# Side-chain choices for a minibinder against an Aminobacter cupin

The target is a quercetin dioxygenase-like cupin family protein from Aminobacter, possibly a single domain of it: MQVTAQAKVEIASQILWFGDNLMTIRVPASAGNDQISIIECRMPQGETTPLHVNLCEDEIIHILEGTMCFRVDGRIFLAHAGQTVMAPKGIPHTFRVDSADGATCLIVTQGGDFEQMIRQMSVPAPSATLPPKAERTPETAKRFFEICAKNNIQVIGAPLP

The starting binder has 63 residues: MMSKEEILEELKDYLEYLSEFMDEEELAEFLKKFGDNFINFASMNTGDEEFLEKLREYIKKFM

The two are predicted to dock like this:
């Protein structure tokens, strides 16, 4: 089948507040037949995750703005705007946003697990702005780890120092 | 692929991290629920059952 220049698919973006981050679902896993998901993540300076493993999905992180420090399979390195980081399924990874003005990246996955975790953890964003800073408590951490586990994401270690 | 030494060091770092915002009772409750996540990860890196049991026993000290 031939795709014409006039054919287009418009996907309404959904904006969410996930912790301290603004998440925009650009392509939901349900939009195509291969369950590809694209989420744009806007993050403040110092944002980080605990060390975790995606059991069922490769995670591709493409940096749009800023600088992020990654740990993938024990190796620590910087990635800048225009660069792409690959965190294969089964491989531990984490990051920290190092740039003063924060960072923006695209996270691409296949299968829907990461997107479902984001949806379950998030509230609708009232506007395309970063949320207020939330405090980390034992209760918020337990809920985050439970929802991760439910979506085949295992938290296994500390974030980058 | 992490070595056994690296896996053990990662576990120690993880427990230290959790202790930054959890007291002893909270950590014990947390590890009863989620301690197996680390063991599952370790088992994907090694088939050494004796080592895996040592990890379980280490975690139990905090439970």
């Amino acid at each position: 089948m031939q795709v014409t220049a006039q054919a287009k698919v418009e996907i309404a973006s959904q904006i969410l507040w996930f912790g301290d981050n603004l998440m925009t679902i650009r392509v939901p896993a349900s939009a195509g037949n291969d369950q590809i998901s694209i989420i744009e993540c806007r993050m403040p300076q110092g944002e980080t995750t605990p060390l975790h493993v995606n059991l069922c999905e490769d995670e591709i992180i493409h940096i749009l703005e800023g600088t992020m420090c990654f740990r993938v399979d024990g190796r620590i390195f910087l990635a800048h705007a225009g660069q792409t980081v690959m965190a294969p399924k089964g491989i531990p990874h984490t990051f920290r946003v190092d740039s003063a003005d924060g960072a923006t990246c695209l996270i691409v996955t296949q299968g829907g697990d990461f997107e479902q975790m984001i949806r379950q953890m998030s509230v609708p964003a009232p506007s395309a702005t970063l949320p207020p800073k939330a405090e980390r408590t034992p209760e918020t951490a337990k809920r985050f780890f439970e929802i991760c586990a439910k979506n085949n994401i295992q938290v296994i270690g500390a974030p980058l120092p | 692929m992490m070595s056994k030494e690296e896996i053990l060091e990662e576990l120690k770092d993880y427990l230290e991290y959790l202790s930054e915002f959890m007291d002893e009772e909270e950590l014990a409750e947390f590890l009863k629920k989620f301690g197996d996540n680390f063991i599952n990860f370790a088992s994907m890196n090694t088939g050494d059952e004796e080592f895996l049991e040592k990890l379980r026993e280490y975690i139990k000290k905090f439970m």

The target site combines a helix (P138, A141, K142, F145, E146, A149), strand residues (L51, V53, R71, Q154 through A158) and nearby loops (P50, G90, P92, P159). The binder faces it mainly with its first two helices and the loop between them. Every substitution is in the binder.

All structures and binding effects here are computed, not measured.

## The target helix and the neighbouring strand

Round 1. With F34->Y, predicted binding is likely worse than for the starting design. On binder helix 2, the ring trades target F145 for A149 while still touching E146, and binder K33 loses its salt bridge to E146. The hydroxyl may nudge the ring out of a useful position.

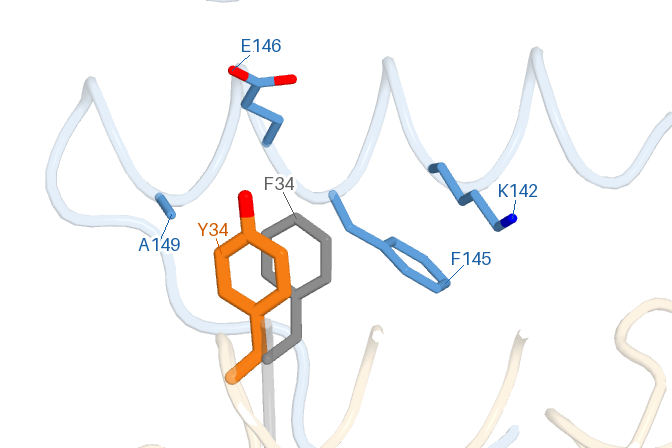
F34->Y near target K142, F145, E146 and A149, with the old side chain gray, the new one orange and target residues blue. Dashes in these pictures mark polar contacts in a single prediction; the text counts only contacts that most of the models share.

Round 2 tries Y17->W + M22->F; binding rises, per the model, and this becomes the running best. On helix 1, W17 gives up tyrosine's hydrogen bond to target R136, keeps A158 and P159, and adds P50 and F145. In the loop, F22 extends methionine's contact with target P138 to A141 and F145. Binder F21 also reaches F145. Broad rings plausibly cover this nonpolar patch better, though the two substitutions can't be credited separately.

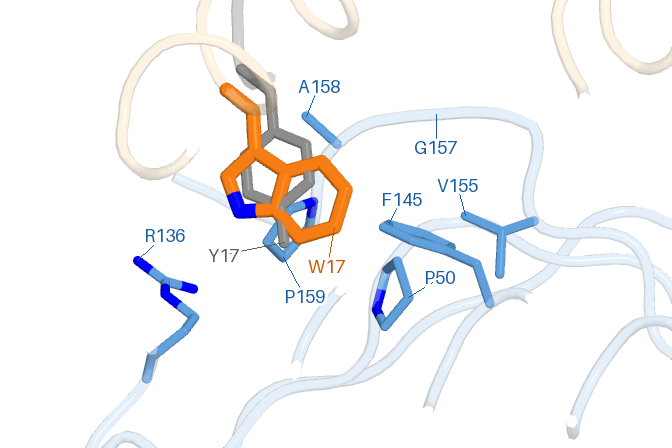
Y17->W beside target P50, R136, F145, A158 and P159.

Round 3. For D13->S + F22->L + E26->K, predicted binding is lower. L22 retains only target P138, and binder Y14 and L18 lose their contacts with target V155 and F145 respectively. Position 13 still just grazes target A158, and position 26 stays on P138, so the smaller side chain at 22 is my main suspect.

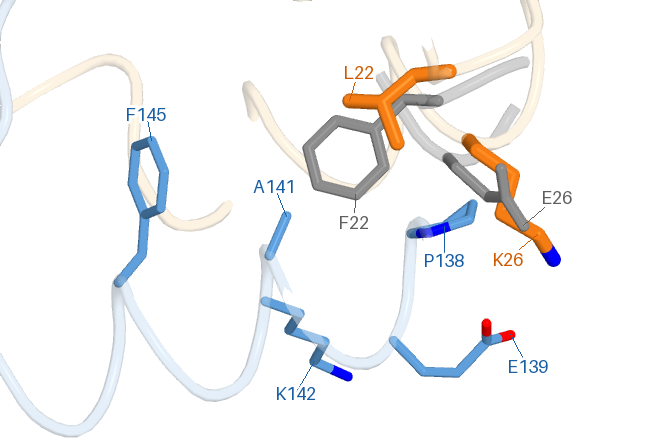
F22->L + E26->K near target P138, A141, K142 and F145.

Round 4. Per the model, D13->V + L18->I probably impairs recognition of the target. Position 13 remains marginal, but I18 hardly reaches target F145, where leucine packs well, and binder F21 loses F145 too. Isoleucine branches closer to the backbone, which may spoil the fit within helix 1.

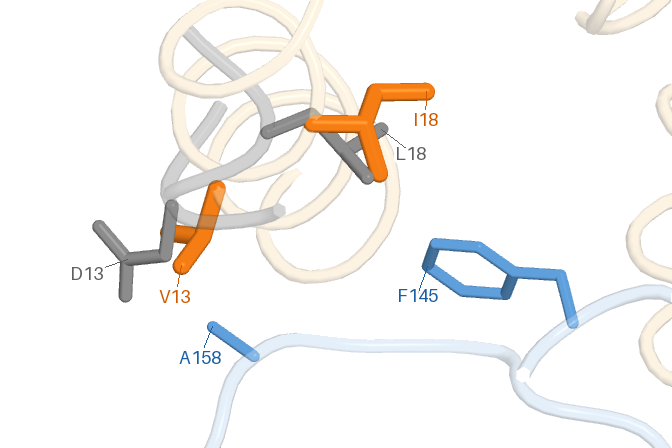
L18->I + D13->V with target F145 and A158.

## Around target I156 and back along the helix

Round 5. With E26->Y + F34->L + F41->V, predicted binding is likely far worse than for the running best. L34 keeps target F145 but loses E146, and V41, further along helix 2, exchanges target P92 for V53. Y26 adds packing on target K142 and a hydrogen bond to E139, apparently too little to offset the two smaller side chains.

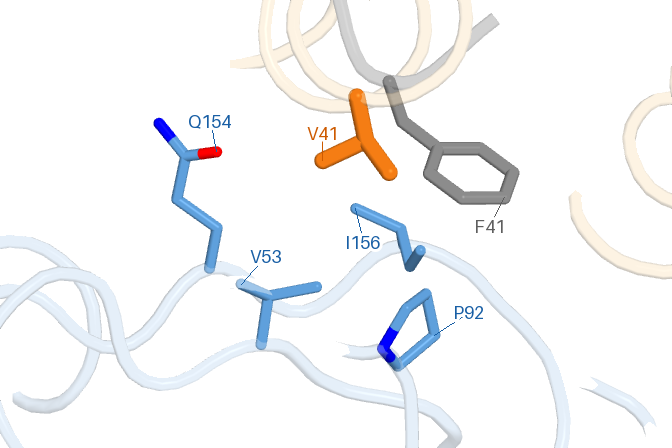
F41->V among target V53, P92, Q154 and I156.

Round 6 tries M1->D + E10->L + F38->V; binding holds about steady, per the model, and the running best stays. L10 loses the salt bridge to target R71 but adds packing on I156, which V38 also contacts. D1 makes a backbone hydrogen bond to target D73 while bringing like charges together. These gains and losses may cancel.

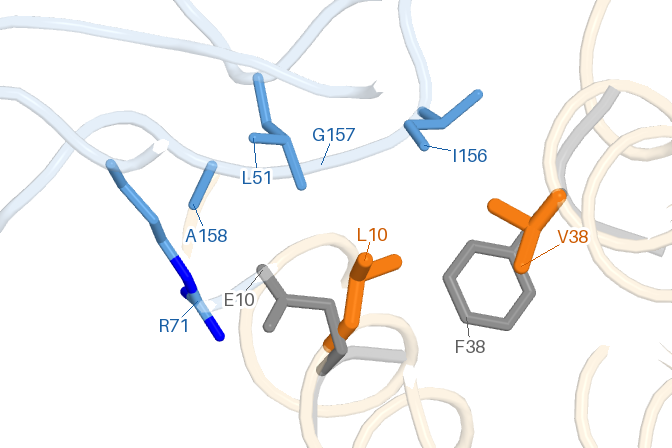
E10->L + F38->V near target L51, R71 and I156.

Round 7. For F22->D + F41->M, predicted binding is much lower. D22 has no lasting target contact, M41 trades target I156 for V53, and the binder shifts, costing Y14 its hydrogen bond to the target V155 backbone. A short, charged side chain seems ill suited to the nonpolar patch that F22 covers.

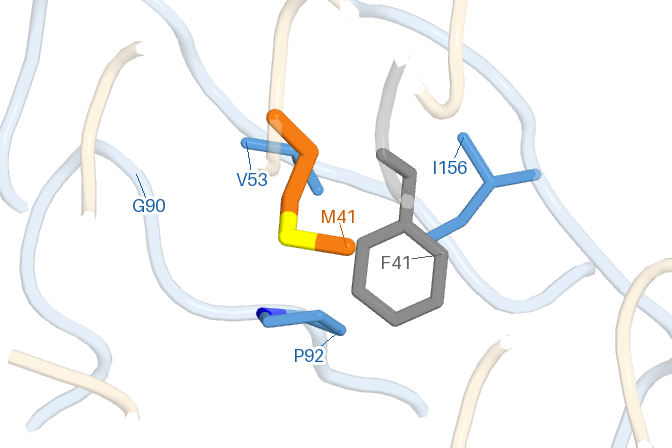
F41->M with target V53, G90, P92 and I156.

Round 8. Per the model, F34->Q + F38->E + F41->V probably impairs recognition severely. Q34 leaves the target helix, and binder F22 loses target P138 and A141. V41 keeps phenylalanine's partners, while E38 brings a charge against nonpolar target I156. Losing the ring at 34 and placing that charge could both contribute.

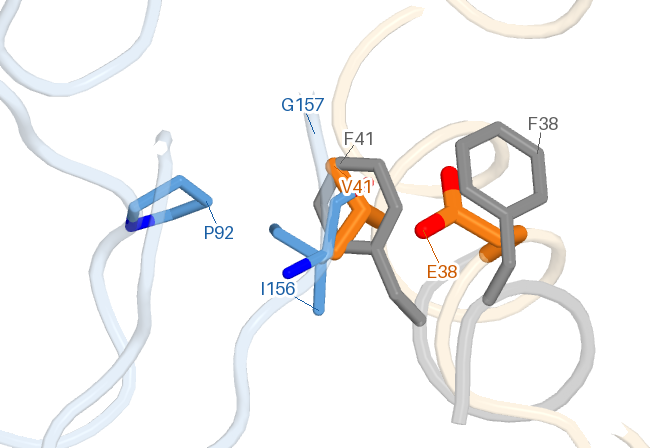
F41->V + F38->E beside target P92, I156 and G157.

Round 9. With L18->P + F22->L, predicted binding is likely far worse than for the running best. The model can't place this binder reliably, so there are no new contacts to interpret. Both original residues touch target F145, and proline, lacking a backbone NH, probably disrupts helix 1.

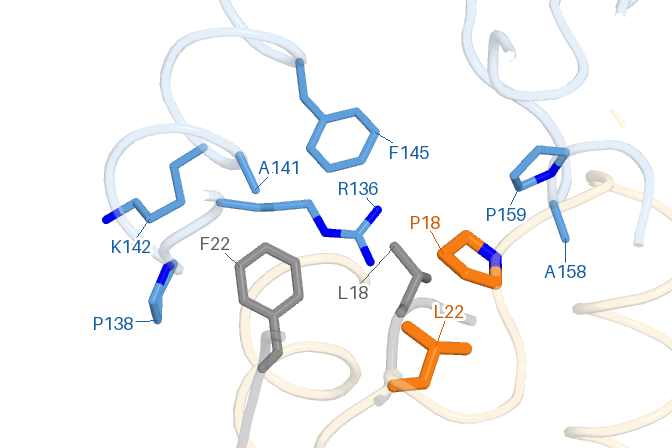
F22->L + L18->P laid onto the earlier design's pose, near target P138, A141 and F145.

## Binder helix 2 and the periphery

Round 10 tries F30->Y; binding rises, per the model, and the substitution is carried forward. Both rings pack on target F145, and no new hydrogen bond appears, so the contacts don't explain the gain.

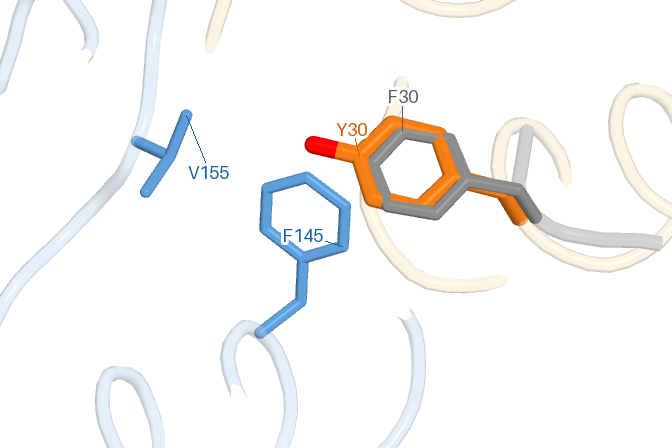
F30->Y with target F145 and V155.

Round 11. For E10->D + F41->Q + M44->K, predicted binding is higher, making this the running best. D10 keeps the salt bridge to target R71 but drops L51. Q41 still packs on target P92 and I156, and K44, like methionine, only brushes G90. Polar side chains may suit this edge of the site, but no single substitution can take the credit.

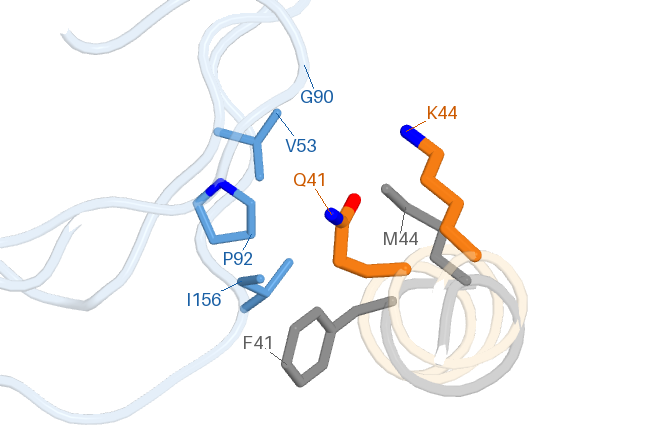
F41->Q + M44->K near target V53, G90, P92 and I156.

Round 12. Per the model, E24->A + K32->E + F34->Y probably leaves recognition about the same, and it isn't kept. Positions 24 and 32 stay off the target, while Y34 holds target F145 but loses E146 and A149. Tyrosine sits differently than in round 1, so its cost may depend on its neighbours.

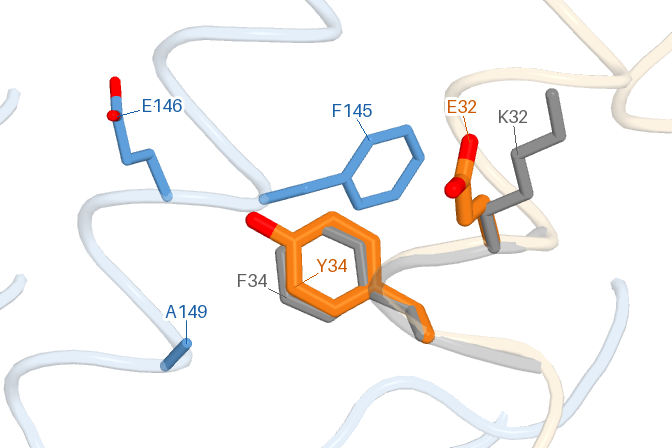
F34->Y + K32->E with target F145, E146 and A149.

Round 13. With F62->Y, predicted binding is likely on a par with the running best, which stays. Neither residue makes lasting target contact from binder helix 3, which fits the neutral result.

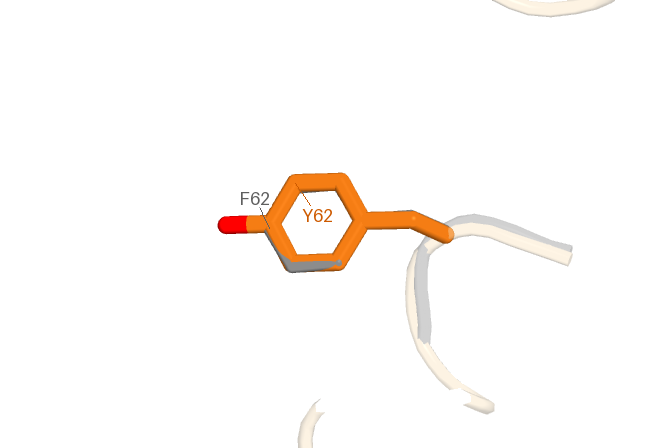
F62->Y, with no target residue close enough to draw.

## Target F145 and the V155 stretch

Round 14 tries E26->D + Y30->N; binding drops sharply, per the model. D26 trades packing on target P138 for a salt bridge to K142, while N30 loses F145. Binder K33 and F34 also let go of target E146. The new charge pair seems a poor exchange for that packing.

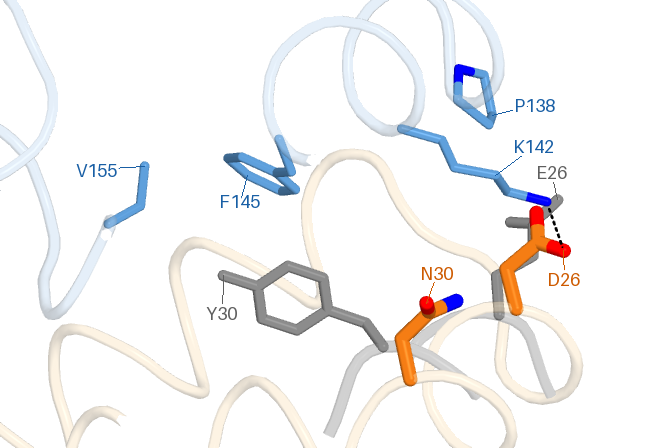
E26->D + Y30->N near target P138, K142 and F145.

Round 15. For Y14->I, predicted binding is much lower. From helix 1, tyrosine lies along target V155, I156 and G157 and hydrogen-bonds to the V155 backbone. Isoleucine can't make that bond and touches only I156. The binder shifts, separating D10 from target R71 and W17 from P50 and P159, which suggests that Y14 holds this helix in register.

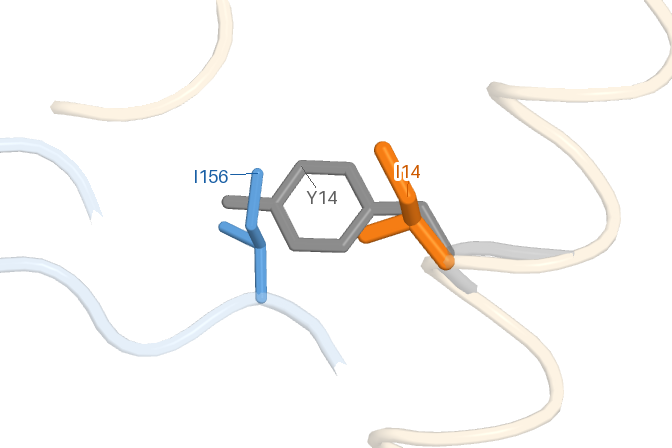
Y14->I beside target I156, with the old binder laid onto the new pose.

Round 16. Per the model, D10->Y + W17->F + Y30->W probably weakens recognition greatly. Y10 replaces the salt bridge to target R71 with a hydrogen bond and packing. F17 and W30 keep their predecessors' partners, yet binder F22 loses target P138 and A141. Resizing the rings may disturb their joint fit, but the contacts don't single out a cause.

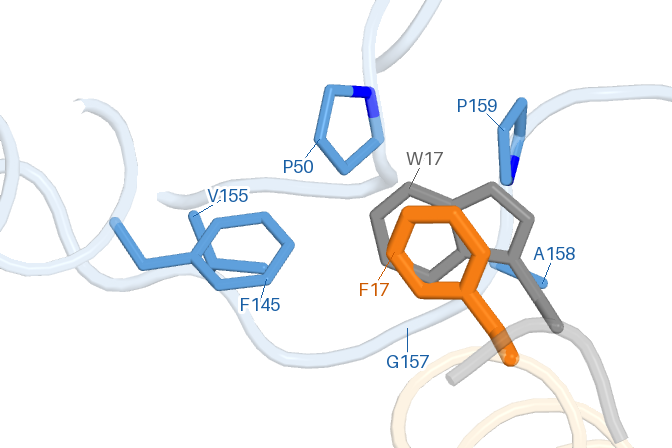
W17->F among target P50, F145, A158 and P159.

## What this target wants from a binder

The best design comes from round 11 and carries E10->D + Y17->W + M22->F + F30->Y + F41->Q + M44->K. It is predicted to bind far better than the start, with a confidently modelled interface.

Its sequence is: MMSKEEILEDLKDYLEWLSEFFDEEELAEYLKKFGDNFINQASKNTGDEEFLEKLREYIKKFM

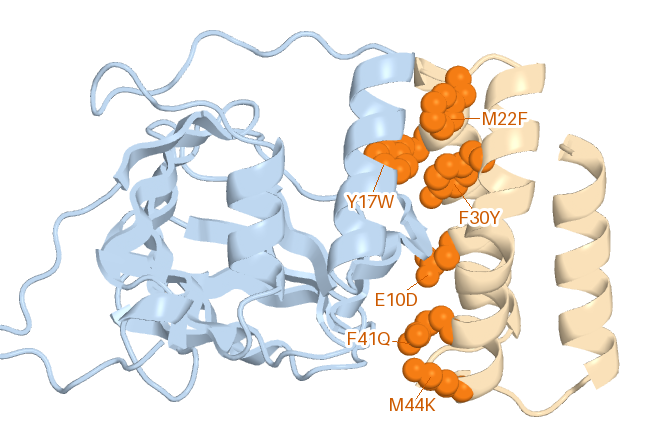
The final complex, with the target pale blue, the binder pale orange and side chains that differ from the start as orange spheres.

The predictions favor surrounding target F145 with large, mostly aromatic side chains: binder W17, L18, F21, F22, Y30 and F34. W17 also reaches target P50, A158 and P159, while F22 covers P138 and A141. Beside this cluster, they favor tyrosine at binder position 14, offering both a flat ring and a hydrogen bond to the target V155 backbone.

The edges accept polar residues. Binder D10 pairs with target R71, K33 with E146 and N37 with Q154, while Q41 rests on P92 and I156. The R71 salt bridge may be replaceable, since a variant carrying L10 holds steady.

The predictions argue against proline in helix 1, isoleucine at 14 or 18, and smaller side chains at 22, 30 or 34, though most of that evidence comes from combined substitutions. A new salt bridge to target K142 rescues none of the variants that lose packing on the target helix, so preserve that packing first.